The starting design is an 82-residue helical minibinder that rests against the enamine deaminase RidA from Actinomycetes. All structures and outcomes described here are computed, and none has been measured.

Target sequence: MTSTGERRFEVFGFDVPWEHAVGYSQGLRTGDLVKVSGQLSHDLDGNVLHAGNFPAQLEATLGNLDRVLSNFGAHRSDVVEVNVYIVDLRANFDAAVAGLKWYFDDHRPTNTTVGVTALAFPQQLVEVAATAILPTQP

Starting binder sequence: SEELERRKEELLEALEEILDEILEEEPDIAVEDVRDIENFWRLRDELYELLKDDFPEVSEDDFISVYFEAFMAFYEKVKARQ

Folding the sequences together gives this model.
Amino acid sequence: MTSTGERRFEVFGFDVPWEHAVGYSQGLRTGDLVKVSGQLSHDLDGNVLHAGNFPAQLEATLGNLDRVLSNFGAHRSDVVEVNVYIVDLRANFDAAVAGLKWYFDDHRPTNTTVGVTALAFPQQLVEVAATAILPTQP
Amino acid sequence: SEELERRKEELLEALEEILDEILEEEPDIAVEDVRDIENFWRLRDELYELLKDDFPEVSEDDFISVYFEAFMAFYEKVKARQ
């Protein structure tokens, strides 16, 4: 809105407690550009799920990514860049590859996948961020 | 434990057999349906309910991991028939 501190970006959140405490949005849209903050394996009440279980965390994380994309009318085939952060990458790489191949199929966005020492929650093993470009209307 | 790992391997084999039967009975299954996250979760929940009493040693969380492995192999088989 132009009169009360113009809002140039449409934003989305799950209304989980840490969004306000940390001060960020789960997703943000400007024009055709959609940015999705790193998703993790939380349920809609904000509980981090599946401690110690990388495949279960990955599927829950991809579910949350899909929810943010859907809020903006974006599809996984609109994703142009994905960033994946994995605790214990050597142990979890094959599962990550299998899940990402299933999720993106033949679309194949750009991908950066790295191992990290820790993520925001002690039990968190994976985080997935994405950038999508919505189709231009004819 | 070694016994838990053996039961998880037996569960994987059981899941793979069930998924192979689905593929045989539905040879025209759409890749789009197999990629649907809600279908993925619904099938997982159905198979858990079907098998949980046969594998009481396997926690629900461990079941999810074993299902993930079986399902990704199943997905590749569905794609190969395209």

The binder's third and fourth helices lie across a mostly helical patch of the target. Binder residues I37, F40, F71, M72 and Y75 gather around target W102, while W41 and R44 reach target E59. At one edge, binder D61 meets the target's loop residues H50 and N53; at the other, binder E76 and K79 form salt bridges. Each swap changes a binder residue and is judged against the reference, the best design so far.

## Design 1: Y75->D

Y75->D is predicted to be damaging. In the fourth helix, Y75 lies against target W102 and hydrogen-bonds to target D105. Aspartate removes the ring and brings a negative charge toward an acidic neighbor, which may explain why no reliable binding pose emerges.

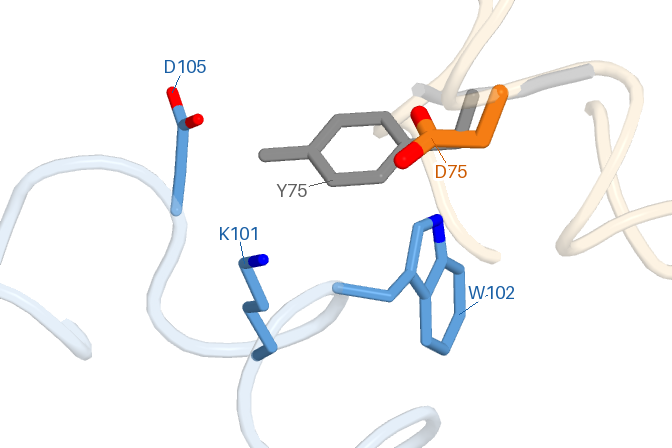
Y75->D beside target K101, W102 and D105, with the old side chain gray, the new one orange and target residues blue. In every panel, a dashed line is a polar contact in that particular model; the description keeps to bonds found in a majority of the models.

## Design 2: D36->T

D36->T is predicted to be tolerated. D36 sits in a binder loop and only grazes target W102, so there is probably little to lose. The variant's placement is uncertain, however, and the starting design remains the reference.

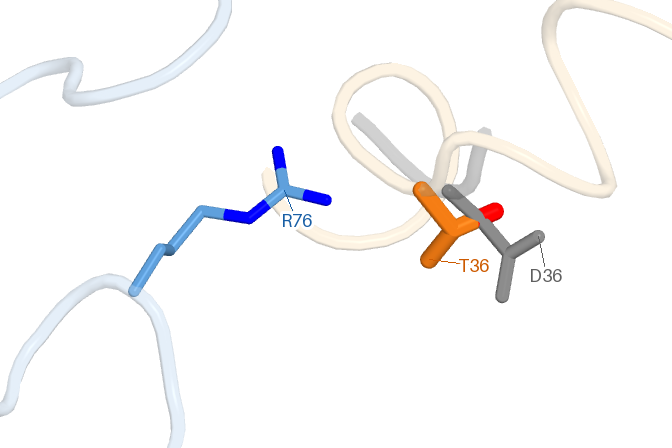
D36->T near target R76.

## Design 3: F40->A/F68->H

The pair F40->A/F68->H is predicted to be damaging, and leaves the pose unresolved. F40, in the third helix, rests on target E59 and W102; F68, in the fourth, covers target P55, A95 and G99. Alanine removes one ring and histidine makes the other polar. Either could weaken the packing.

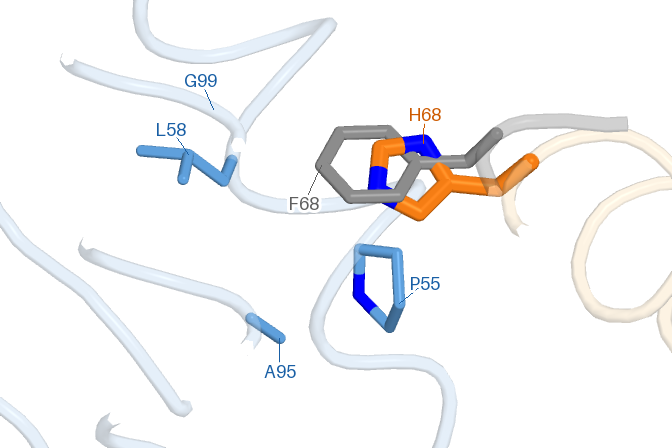
F68->H with target P55, L58, A95 and G99.

## Design 4: I37->S

With I37->S, the predicted effect is damaging. I37, in the third helix, fits against target L62 and W102. A small, polar serine presumably cannot fill this hydrophobic space, and the variant finds no dependable pose.

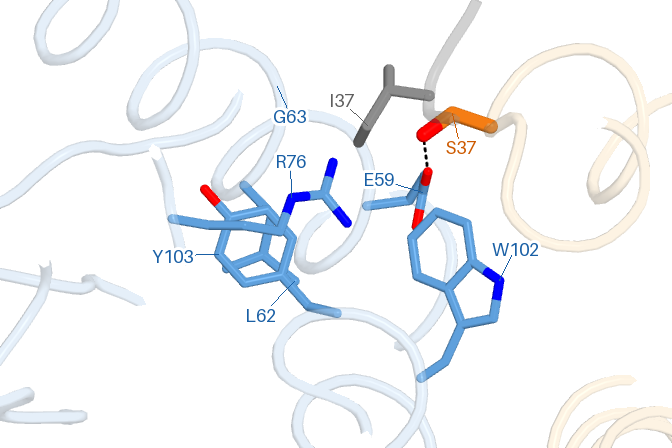
I37->S among target E59, L62, G63, W102 and Y103.

## Design 5: M72->V

M72->V is predicted to be damaging. From the fourth helix, the flexible methionine reaches target A98 and W102. Valine is also hydrophobic, but shorter and less suited to helices. The complex becomes uncertain, suggesting that reach matters here.

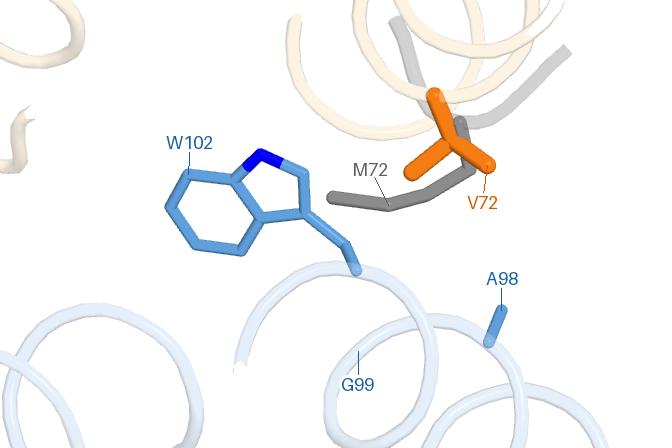
M72->V facing target A98, G99 and W102.

## Design 6: D45->E/F71->H

Together, D45->E/F71->H are predicted to be advantageous. Position 45, in the third helix, has no lasting target contact with either side chain. In the fourth helix, H71 keeps the packing of F71 on target W102 and adds a hydrogen bond to it.

Nearby, binder R35 gains a salt bridge with target D105, I37 shifts from target L62 to D66, and F68 reaches target E59, while V34 and R35 lose hydrogen bonds to the W102 backbone. The histidine is a plausible source of the gain, but neither swap is tested alone. Both carry forward into the new reference.

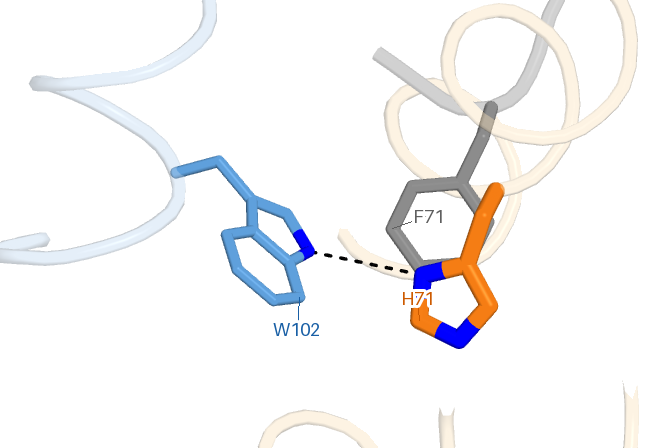
F71->H against target W102.

## Design 7: I37->V/D61->N

I37->V/D61->N is predicted to be severely damaging. Valine shortens the side chain touching target D66 and W102. Asparagine removes the charge from D61, which hydrogen-bonds from the fourth helix to target H50 and N53. Both swaps look conservative, yet no convincing pose remains, and their effects cannot be separated.

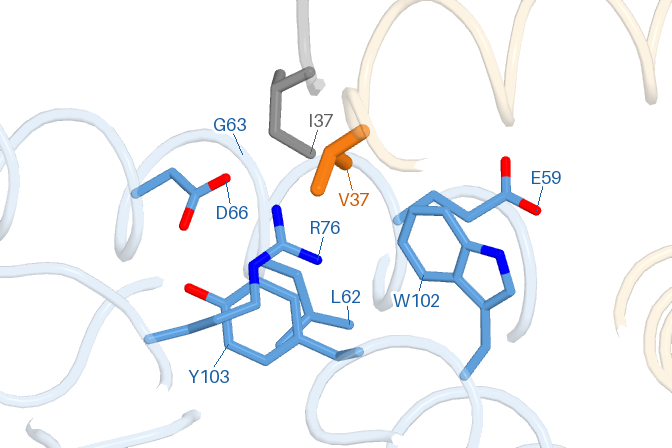
I37->V near target L62, D66, W102 and Y103.

## Design 8: F40->Y

F40->Y is predicted to be strongly advantageous. Tyrosine preserves the ring's packing on target E59 and W102 and adds a hydrogen bond to E59. An aromatic ring with a polar tip seems well suited to a place between a tryptophan and a carboxylate.

Binder V34 and R35 also recover their hydrogen bonds to the W102 backbone, and F68 packs on target A95. The R35 salt bridge is lost, as are the contacts of I37 with target D66 and W41 with target R67. This design becomes the reference.

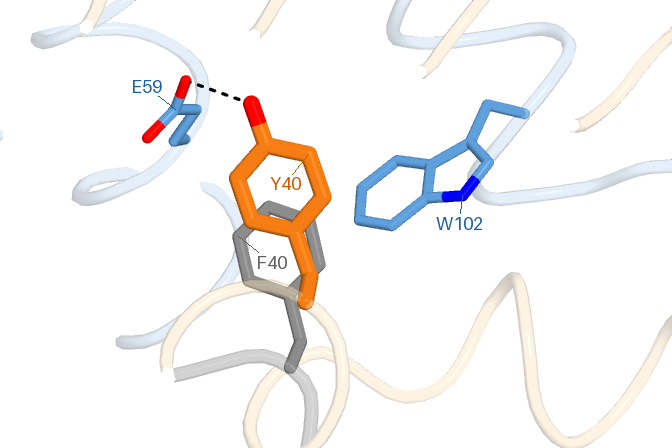
F40->Y with target E59 and W102.

## Design 9: M72->N

The prediction for M72->N is that it is very damaging. Asparagine still touches target A98 but no longer reaches W102. Taken with the valine result, this suggests that position 72 needs a long nonpolar side chain spanning both.

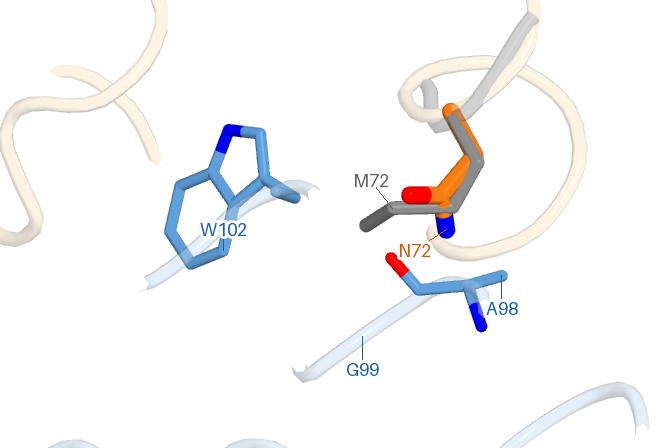
M72->N beside target A98, G99 and W102.

## Design 10: R35->D/E76->W

Combining R35->D/E76->W is predicted to be highly damaging, with no trustworthy pose. R35, in the second helix, hydrogen-bonds to the backbone of target W102 and Y103 and lies against D105. Aspartate might ease repulsion from target R76, but it is short and shares the charge of D105. Tryptophan, meanwhile, cannot replace the salt bridge from binder E76 to target K101. Either loss could be responsible.

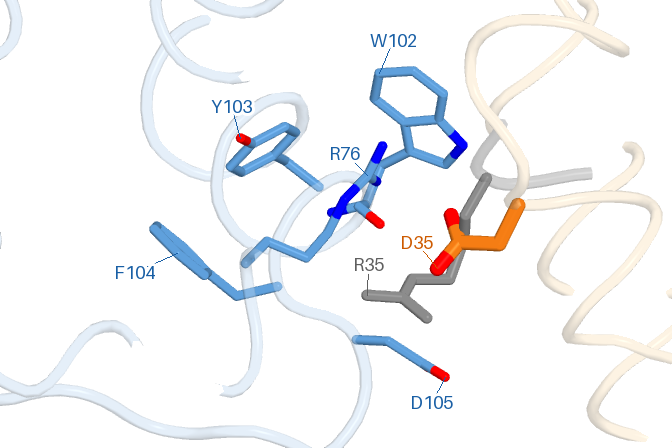
R35->D near target R76, W102, Y103 and D105.

## Design 11: I64->P

I64->P is predicted to be severely damaging. I64 packs on target A56 from within the fourth helix. Proline lacks the backbone amide hydrogen that a helix uses, so the loss of a clear pose may reflect a distorted binder as well as poorer packing.

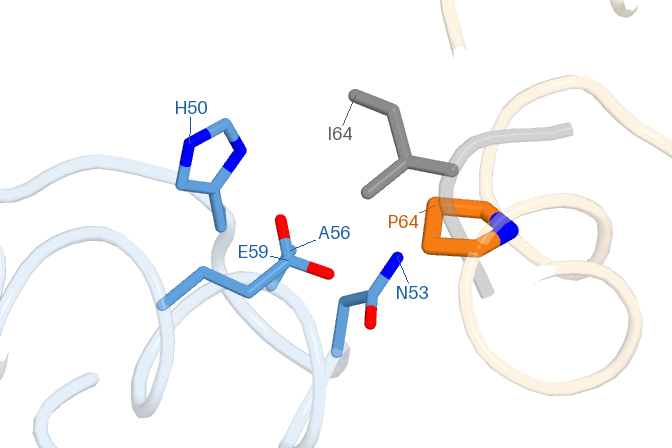
I64->P with target H50, N53, A56 and E59.

## Design 12: D61->S

D61->S is predicted to be strongly damaging. Serine keeps a hydrogen bond to target H50 and the backbone bond to N53, but loses the other hydrogen bond and the packing that D61 makes with N53. Farther away, binder V34 and R35 lose contacts with target W102, although I37, W41 and F68 gain others. These shifts hardly explain so large a drop; the aspartate's charge may matter too.

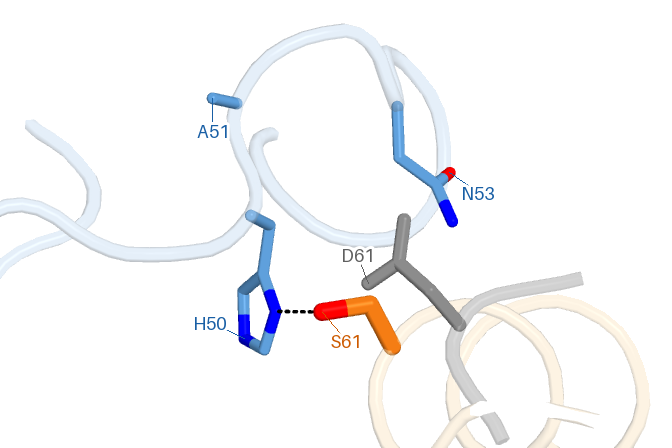
D61->S beside target H50, A51 and N53.

## Design 13: E76->D

Shortening the side chain through E76->D is predicted to be tolerated. Aspartate keeps the salt bridge from the fourth helix to target K101, probably because the flexible lysine can meet either acid. With no clear gain, the reference retains E76.

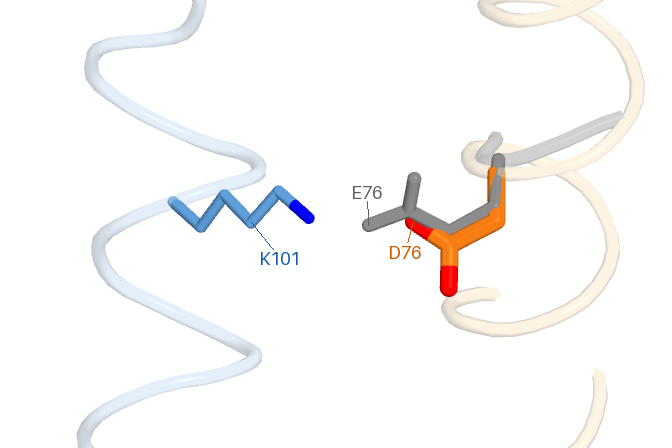
E76->D opposite target K101.

## Design 14: Y40->F/I64->M

Y40->F/I64->M is predicted to be very damaging. Phenylalanine gives up the hydrogen bond to target E59, undoing an earlier gain, while methionine replaces the branched isoleucine on target A56. The pose becomes unreliable. Since design 6 holds a pose and differs only in having I64, methionine probably adds harm of its own.

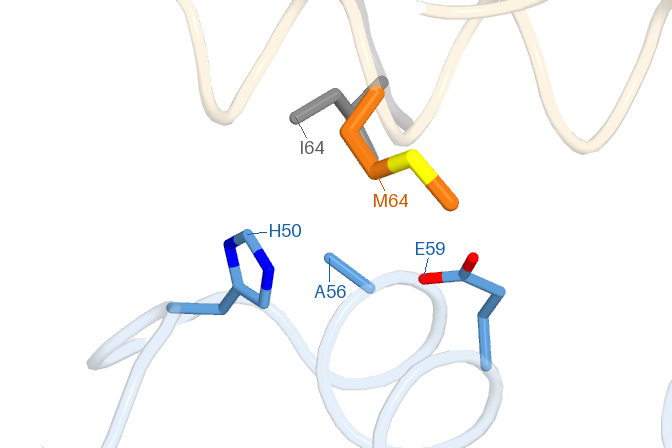
I64->M near target H50, A56 and E59.

## Design 15: D61->Y

For D61->Y, the predicted outcome is again highly damaging. A bulky neutral ring replaces the small acid that hydrogen-bonds to target H50 and N53, and no credible pose is found. Crowding may contribute, but the smaller serine also fares badly, pointing to a preference for aspartate itself.

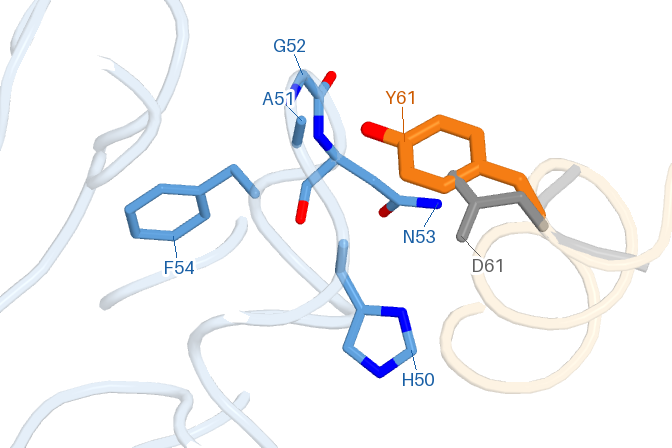
D61->Y laid onto the reference's pose, with target H50, A51, G52, N53 and F54.

## Design 16: W41->R

W41->R is predicted to be advantageous. In the reference, this third-helix tryptophan only rests on target G63. Arginine instead lies along target E59 and forms a salt bridge with it, as binder R44 does. Y40 loses its hydrogen bond to E59, but the added charge pairing appears to outweigh that loss. The swap is kept.

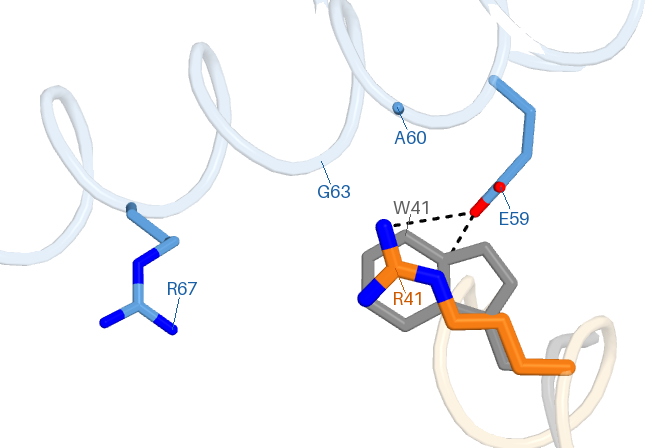
W41->R with target E59, A60, G63 and R67.

## What the target asks of a binder

Design 16 is the best overall, carrying F40->Y/W41->R/D45->E/F71->H. It is predicted to be strongly advantageous relative to the start, and its interface is modelled with confidence.

Final binder sequence: SEELERRKEELLEALEEILDEILEEEPDIAVEDVRDIENYRRLREELYELLKDDFPEVSEDDFISVYFEAHMAFYEKVKARQ

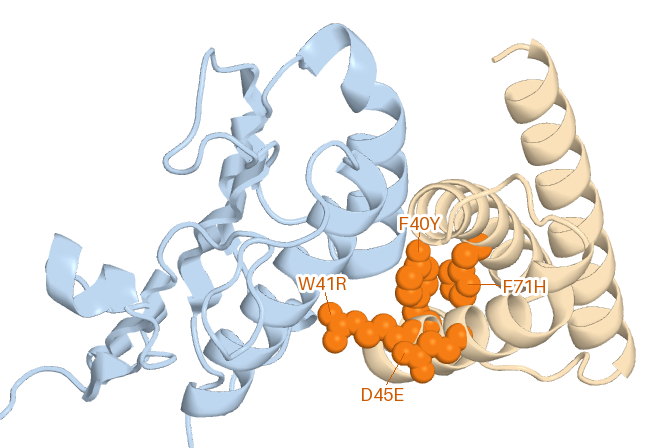
The final complex, with the target pale blue, the binder pale orange and side chains that differ from the start as orange spheres.

The predictions favor enclosing target W102 with rings at binder positions 40, 71 and 75 and a long nonpolar methionine at 72. Tyrosine is preferred at 40 and histidine fits at 71, although both only pack in the final model, so their earlier hydrogen bonds may not be essential. Binder I37, I64 and F68 supply the surrounding hydrophobic contact, near target L62, A56 and P55 respectively.

Around this core, the predictions favor complementary polar groups: arginines at binder 41 and 44 for target E59, aspartate at 61 for the loop carrying target N53, and either acid at 76 for target K101. Binder R35 and K79 hold contacts around target D105, though neither is tested alone.

They disfavor shortened or polar side chains at binder 37 and 72, an acid at 75, proline or methionine at 64, and neutral replacements for D61.